A tryptophan, the only one in the target, lies at the edge of a largely helical site where charged side chains surround a hydrophobic patch. The target is a YCII-related domain-containing protein from Nocardioides, possibly a single domain of it, and the binder is an 80-residue minibinder. All structures and binding effects here are model predictions, so experiments could show something different.

Target sequence: MNFLLLLGGPDHHDRWDALSKDERDQAHADFIAFEKALVERGTRLAGDAVGRPETARTIHTDGTVTEGPFAESVEQLGGFILIDVPTIDDATELADLLPKRFATEIRPCLEVKLS

Starting binder: SALEILDQMLELLDPSVAFFLKSFSQFFQEEFKDIAPDLVQEVEEFKRRGGTDPEEAKRIIRRAKRILERERERERERER

The two are predicted to dock like this:
Amino acid sequence: MNFLLLLGGPDHHDRWDALSKDERDQAHADFIAFEKALVERGTRLAGDAVGRPETARTIHTDGTVTEGPFAESVEQLGGFILIDVPTIDDATELADLLPKRFATEIRPCLEVKLS
Amino acid sequence: SALEILDQMLELLDPSVAFFLKSFSQFFQEEFKDIAPDLVQEVEEFKRRGGTDPEEAKRIIRRAKRILERERERERERER
Repeated sequence: MNFLLLLGGPDHHDRWDALSKDERDQAHADFIAFEKALVERGTRLAGDAVGRPETARTIHTDGTVTEGPFAESVEQLGGFILIDVPTIDDATELADLLPKRFATEIRPCLEVKLS
Repeated sequence: SALEILDQMLELLDPSVAFFLKSFSQFFQEEFKDIAPDLVQEVEEFKRRGGTDPEEAKRIIRRAKRILERERERERERER
């Protein structure tokens, strides 16, 4: 079953940039620990860090294009991981290994077939 | 530490090690831009080619580790 993990939080990129070297090293170690646990239960299908909100473009439903993300939120998206694990409980346990400084949303995918 | 991160990356299974070399390219930029800019270029080239060869990824990480070990040895010599 596929789950989308959305990582971020308030002022995400500024807070990431303000980390000490030791804090950044711990965050990298936490991502590695996540991967080690994940491969015992499932598969990482995709993942990446994303740029600051102002680098986004949004094409609105009326066709207009603006700079910035489509959702206004105090929490900024910093990255995503798409995983395939048996249950939402598995996804939640794995996500708990990610750096504590991130808020992590765990969203089940509908796995719709595109034709 | 940076050395610990490199050791932990080398413990990953083959598909994971290539992915993490790509995903951690900022780590390599920050750690190596002044002491091994050719290594930083090698990581960026690995990403540009798709970044899928685990043996190439391991070679880059092992080289990075040797460079940091040499830098720590030089620091110990200066502190004497």

The binder meets the site with its first two helices and the loop between them. Every substitution is made in the binder, and each design is compared with the parent sequence, meaning the best one so far.

## Design 1

True or false: Ser16Arg with Phe24Ile is predicted to cost the binder some of its binding.

True, the predicted loss is large, and no reliable complex emerges. In the parent sequence, Ser16 in helix 2 hydrogen-bonds to target Glu35, while Phe24 rests against target His28, Phe31 and Ile32. Arginine may be too bulky and isoleucine too short, but their effects cannot be separated.

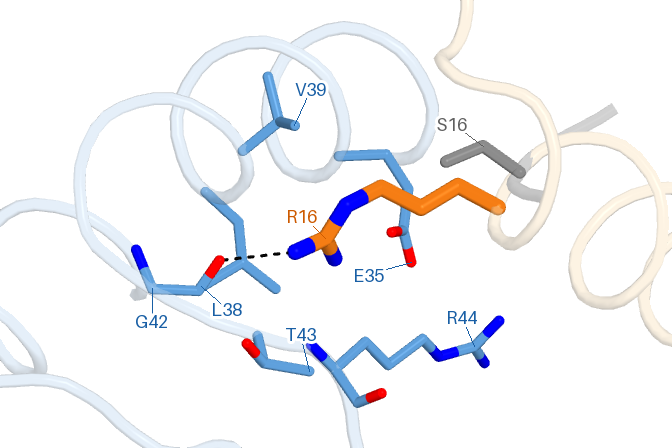
Ser16Arg near target Glu35, Val39 and Arg44, with the old side chain gray, the new one orange and target residues blue. Here and below, any dashes link polar atoms that lie close in one sampled model; only those that persist from model to model count as bonds in the text.

## Design 2

Is binding predicted to be lost with Met9Ala and Glu11Ile?

Yes, predicted binding declines sharply, leaving the binder's placement uncertain. In helix 1, Met9 only grazes target Ile32, but Glu11 forms a salt bridge with target Lys36. Isoleucine cannot supply that charge, although shortening Met9 may also matter.

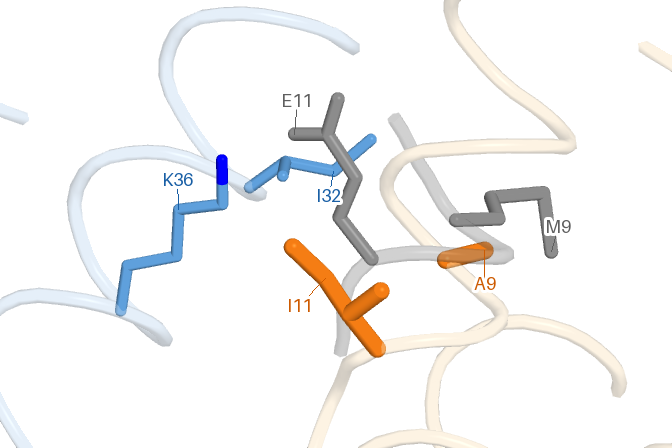
Met9Ala and Glu11Ile beside target Ile32 and Lys36.

## Design 3

Do Ile5Val and Leu13Lys reduce the binder's predicted affinity?

No, modelled affinity increases. Val5 in helix 1 still touches target Asp25 and His28 but no longer Ala29. In the loop, Lys13 keeps leucine's contact with target Val39 and adds a salt bridge to Glu40, as suits a long hydrocarbon stem with a charged tip. The backbone of binder Ala2 also gains a hydrogen bond to target Asp25. Either substitution could be responsible, and both enter the parent sequence.

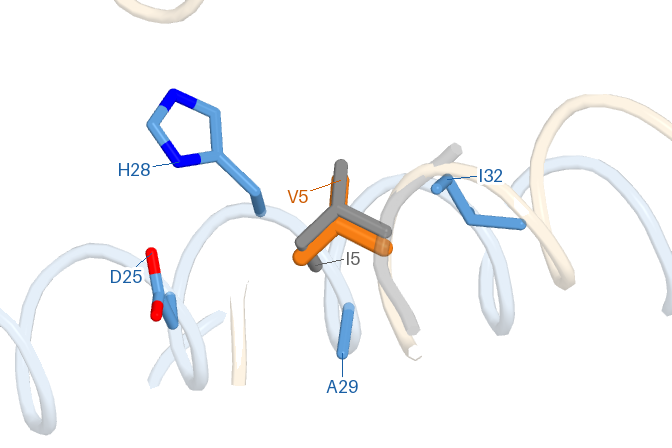
Ile5Val among target Asp25, His28, Ala29 and Ile32.

## Design 4

Are Ala2Glu, Leu12Phe, Phe20Asp and Glu30Gln together likely to harm binding?

Yes, they are predicted to be very harmful, with no dependable binding arrangement. Binder Leu12 and Phe20 normally cover target Ile32 and Glu35, and binder Glu30 pairs with target Arg24. The substitutions enlarge the loop residue, neutralise that pairing and put acids near target Asp25 and Glu35, any of which could hurt.

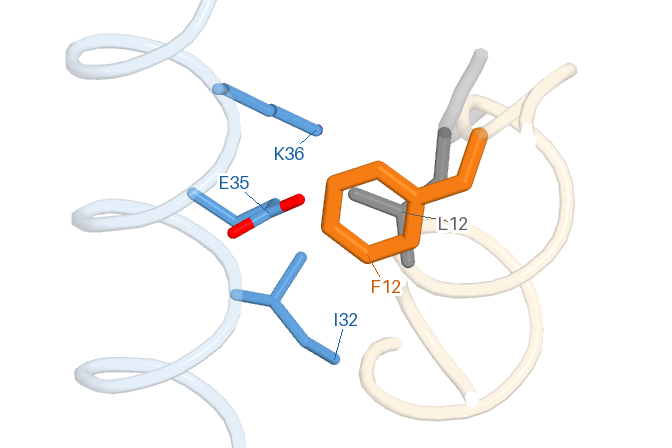
Leu12Phe, overlaid on the parent's pose, near target Ile32, Glu35 and Lys36.

## Design 5

Predict the direction in which Leu12Gly, Ser16Glu, Phe19Tyr and Phe27Asn shift affinity.

Steeply downward in the model, which cannot settle on a complex. Glycine removes the side chain covering target Ile32, and glutamate likely faces the like charge of target Glu35. The parent's Phe19 lies against target Arg44 and Gly47, and its Phe27 against target His28, so several supports change at once.

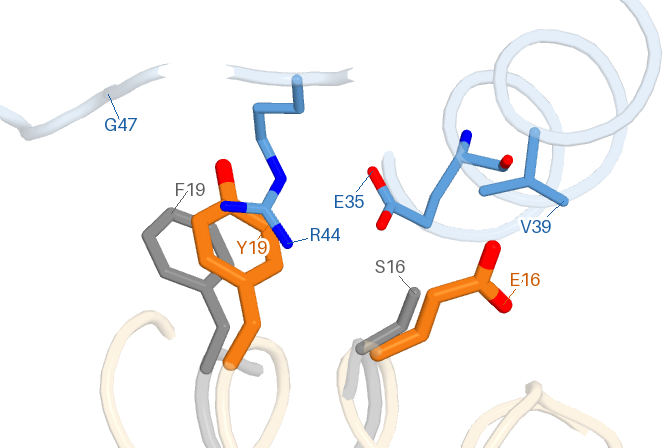
Phe19Tyr and Ser16Glu, overlaid on the parent's pose, near target Glu35, Arg44 and Gly47.

## Design 6

State whether Phe20Met is predicted to be favourable or unfavourable for binding.

Neither; it looks neutral in the model. Met20 in helix 2 keeps the contact with target Glu35 but gives up Phe31 and Ile32, and binder Phe19 leaves target Gly47. Binder Met9 and Leu12 meanwhile settle against target Ile32 and Lys36 respectively, perhaps compensating. The parent sequence stands.

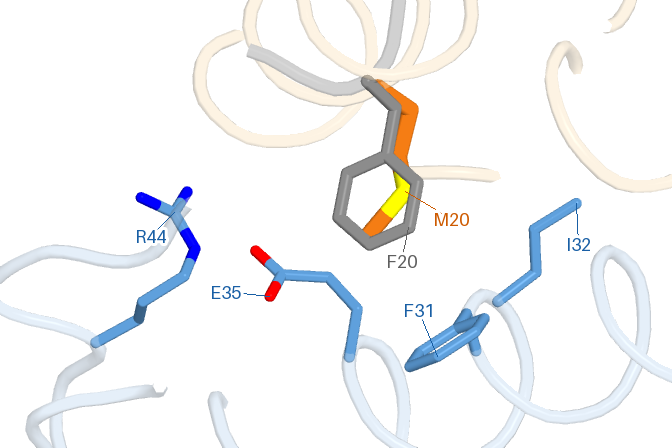
Phe20Met beside target Phe31, Ile32 and Glu35.

## Design 7

True or false: Ser16Gly would cost the binder some of its predicted binding.

True, predicted binding weakens. Serine both touches target Glu35 and hydrogen-bonds to it, whereas glycine merely brushes target Glu35 and Arg44. The missing hydroxyl is a likely cause, and glycine may also loosen the helix.

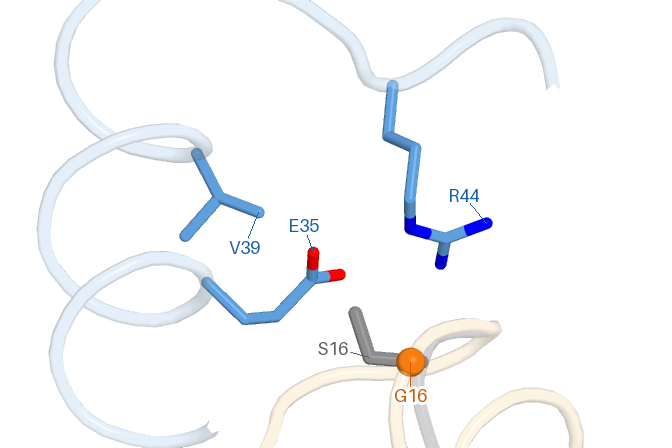
Ser16Gly near target Glu35, Val39 and Arg44.

## Design 8

Is modelled binding lost with Val5His and Glu31Gln?

Yes, modelled binding falls heavily, and no trustworthy pose remains. Histidine may crowd target Asp25 and His28, where valine fits. Glutamine gives up binder Glu31's salt bridge to target Lys21, though it also removes a like charge near target Asp25. Neither substitution can be singled out.

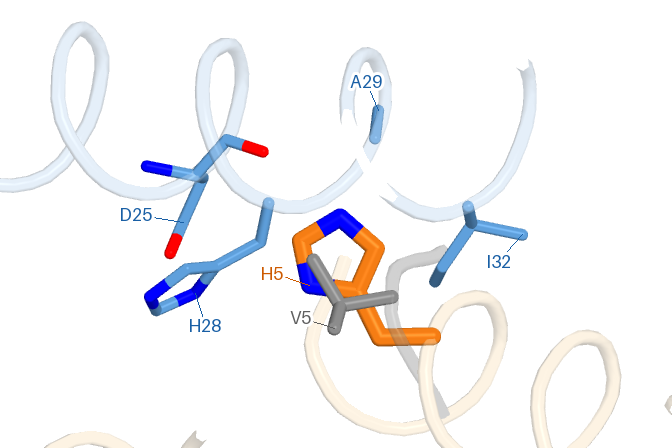
Val5His beside target Asp25, His28 and Ala29.

## Design 9

Does Glu31Tyr reduce the binder's computed affinity for the target?

No, computed affinity rises. This helix 2 glutamate attracts target Lys21 but sits close to the negative Asp25. Tyrosine lies against both and hydrogen-bonds to Asp25, plausibly relieving repulsion. Binder Gln26 also gains a hydrogen bond to the target's tryptophan, Trp16, and binder Glu30 now touches target Lys21. This becomes the parent sequence.

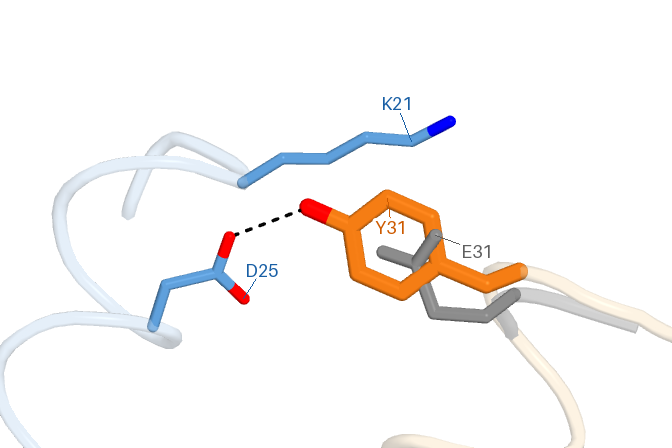
Glu31Tyr beside target Lys21 and Asp25.

## Design 10

Are Glu11Trp and Glu30Trp likely to be harmful to binding?

Yes, the predicted harm is severe, and the complex cannot be placed reliably. Binder Glu11 pairs with target Lys36, and binder Glu30 with target Arg24. Tryptophan can form neither salt bridge, and its bulk may add to the problem.

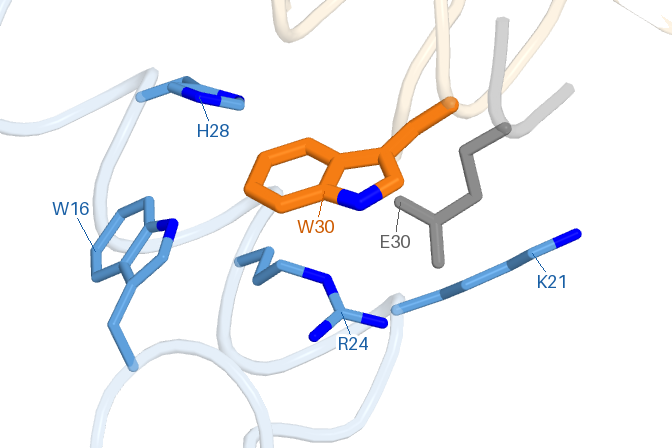
Glu30Trp near target Trp16, Lys21 and Arg24.

## Design 11

Predict the direction in which Phe20Met shifts affinity now that the binder carries Tyr31.

Neither direction; predicted affinity is about unchanged. Methionine again touches only target Glu35, while binder Met9 picks up target Ile32 and binder Leu12 reaches target Lys36. An aromatic ring seems dispensable here, but the parent sequence keeps it.

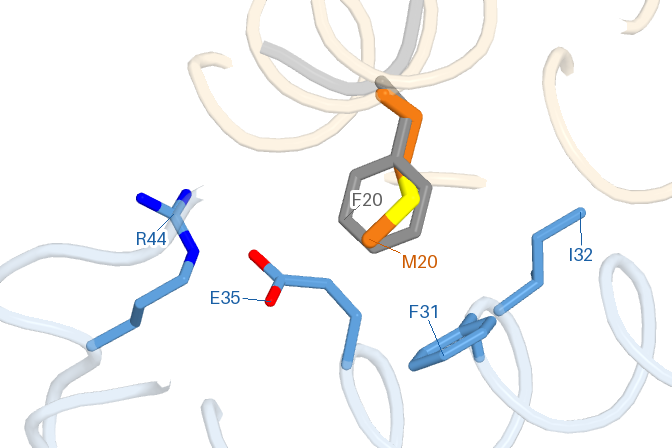
Phe20Met near target Phe31, Ile32, Glu35 and Arg44.

## Design 12

State whether Glu30Ile is expected to be favourable or unfavourable for binding.

Unfavourable, according to the prediction. Isoleucine leans on target Lys21 and Arg24 but cannot keep glutamate's salt bridge to Arg24. A new hydrogen bond from binder Gln26 to that arginine apparently does not make up the difference in this parent sequence.

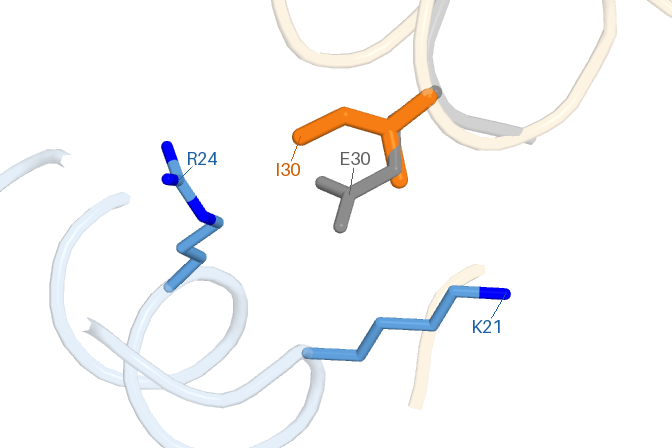
Glu30Ile beside target Lys21 and Arg24.

## Design 13

True or false: Leu12Val with Phe20Met is predicted to cost the binder some of its binding.

True, and the predicted loss is large. Met20 touches target Ile32 and Glu35, but Val12 in the loop loses both and meets only target Lys36. Because Phe20Met alone is neutral in this parent sequence, the shorter valine is the likely cause.

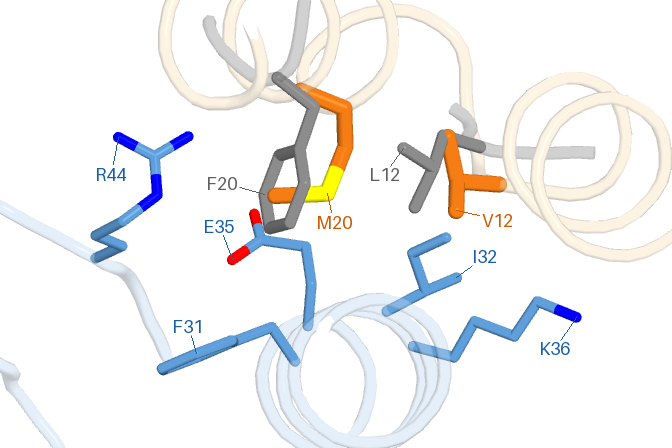
Leu12Val and Phe20Met around target Ile32, Glu35 and Lys36.

## Design 14

Is binding predicted to be lost with Phe27Tyr?

No, predicted binding is preserved. The helix 2 ring stays on target His28, extends to Arg24 and Asp25, and hydrogen-bonds to Asp25. Binder Met9 also gains target Ile32. However, binder Lys13, Gln26 and Glu30 lose their links to target Glu40, Trp16 and Lys21 respectively, which may cancel the gains. The parent sequence is unchanged.

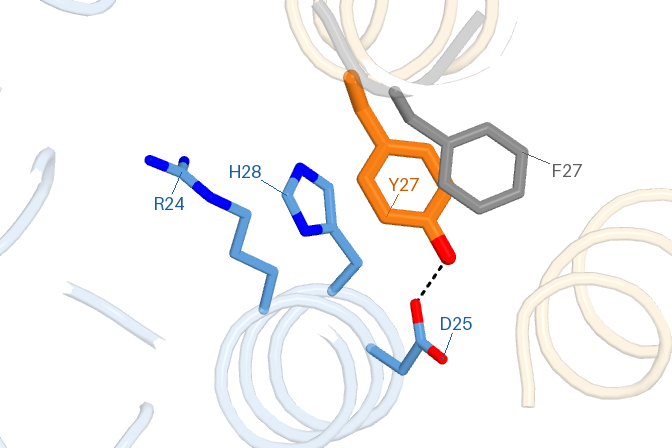
Phe27Tyr among target Arg24, Asp25 and His28.

## Design 15

Do Phe20Met, Ser25Ala, Phe27Tyr and Glu30Ile together reduce modelled affinity?

No, modelled affinity increases, and all four enter the parent sequence. Met20 covers target Ile32 and Glu35, Tyr27 touches target Arg24 and His28 and hydrogen-bonds to Asp25, and Ile30 trades its position's salt bridge for packing against target Arg24. Binder Met9 and Leu12 gain contacts, while Val5 and Tyr31 lose some packing.

Individually, Phe20Met and Phe27Tyr are neutral and Glu30Ile is unfavourable, so the contacts do not fully explain the gain. Position 25 has no lasting target contact as either residue. Alanine may steady helix 2, or the substitutions may cooperate.

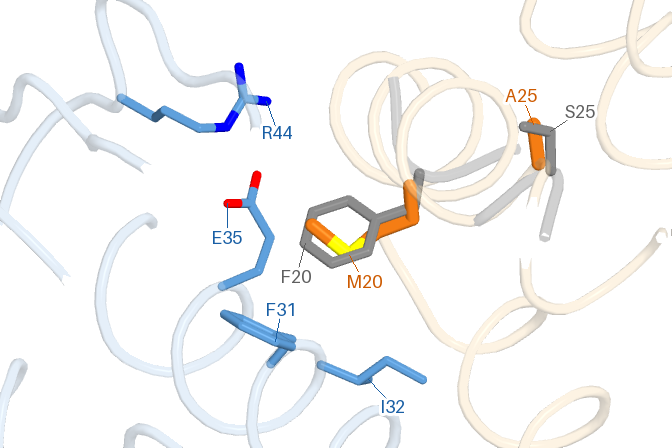
Phe20Met and Ser25Ala, with target Phe31, Ile32 and Glu35.

## Design 16

Are Gln8His, Glu11Gln, Ser16Thr and Phe24Leu likely to be harmful to binding?

Yes, they are predicted to be highly harmful, yielding no credible complex. Binder Gln8 and Phe24 both touch target Ile32, Glu11 pairs with target Lys36, and Ser16 bonds to target Glu35. Each replacement is fairly conservative, but together they alter shape and charge across the interface.

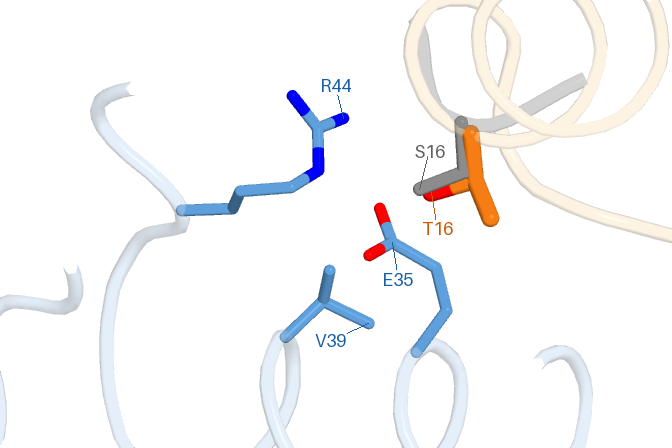
Ser16Thr, overlaid on the parent's pose, near target Glu35, Val39 and Arg44.

## Design 17

Predict the direction in which Tyr31Met shifts affinity for the target.

Neither direction; computed affinity holds steady, and the parent sequence keeps tyrosine. Methionine loses the contact with target Lys21 and the hydrogen bond to Asp25 without forming lasting replacements. The earlier benefit of Glu31Tyr may therefore owe more to removing a negative charge than to adding a ring.

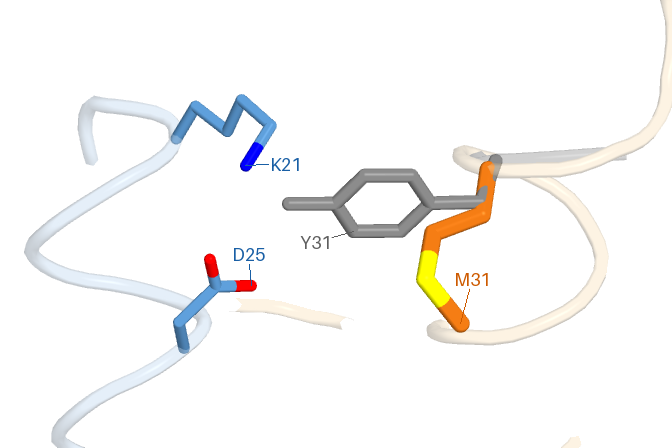
Tyr31Met near target Lys21 and Asp25.

## Design 18

State whether Met9Tyr with Gln26Arg is predicted to be favourable or unfavourable for binding.

Unfavourable in the model. Tyr9 keeps target Ile32 and adds packing and a hydrogen bond with His28, but Arg26 abandons glutamine's bond to target Trp16. Binder Phe24 slips off target Ile32 and binder Tyr27 off target Arg24. These losses seem to outweigh the gains, which include added packing by binder Val5 and Met20.

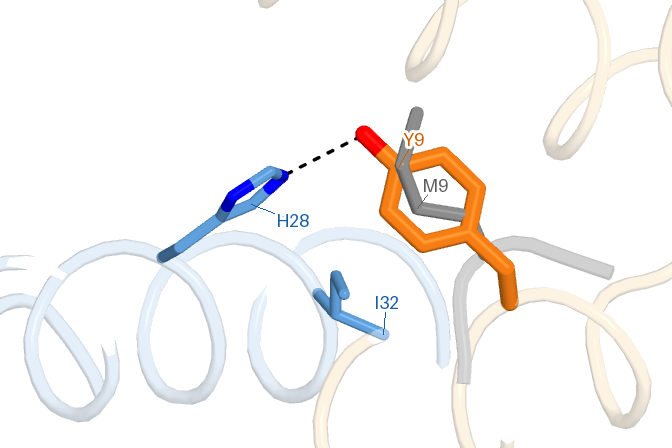
Met9Tyr beside target His28 and Ile32.

## Design 19

True or false: Gln26Trp would cost the binder some of its predicted binding.

True, predicted binding drops sharply. The new helix 2 ring lies against target Trp16 and Arg24, but glutamine's hydrogen bond to Trp16 disappears. Although binder Val5 regains target His28, Phe24 and Tyr27 again lose target Ile32 and Arg24 respectively, suggesting that bulk here disturbs the helix's fit.

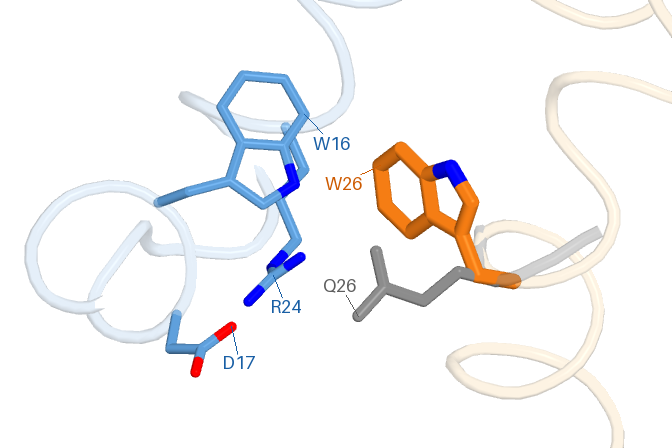
Gln26Trp near target Trp16, Asp17 and Arg24.

## What the predictions favour

Design 15 is the best overall, with a confidently modelled interface and far better predicted binding than the start. It carries Ile5Val, Leu13Lys, Phe20Met, Ser25Ala, Phe27Tyr, Glu30Ile and Glu31Tyr.

Final binder: SALEVLDQMLELKDPSVAFMLKSFAQYFQIYFKDIAPDLVQEVEEFKRRGGTDPEEAKRIIRRAKRILERERERERERER

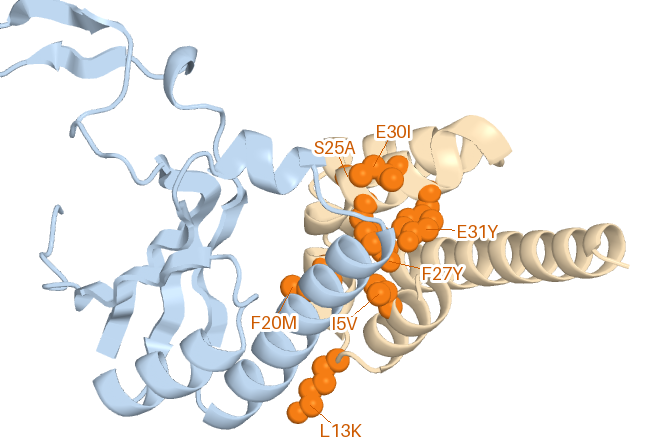
The final complex, with the target pale blue, the binder pale orange and side chains that differ from the start as orange spheres.

The predictions favour hydrophobic cover around target Ile32: leucine at binder position 12, methionine or phenylalanine at 20, and phenylalanine at 24, supported by Gln8 and Met9. Binder Phe19 extends this cover to target Arg44 and Gly47. The evidence for positions 8, 9, 19 and 24 comes only from contacts and combined substitutions.

Around that patch, the favoured binder offers a small hydroxyl at 16 for target Glu35, glutamine at 26 for target Trp16 and an aromatic ring at 27 for target His28. It also pairs Glu11 with target Lys36 and Lys13 with target Glu40, though neither is tested alone. Position 31 does well with uncharged tyrosine or methionine, while isoleucine at 30 is favoured only alongside its companion substitutions.

The predictions argue against shortening binder Leu12, removing the Ser16 side chain, placing bulk at 26 or leaving an acid at 31 beside target Asp25.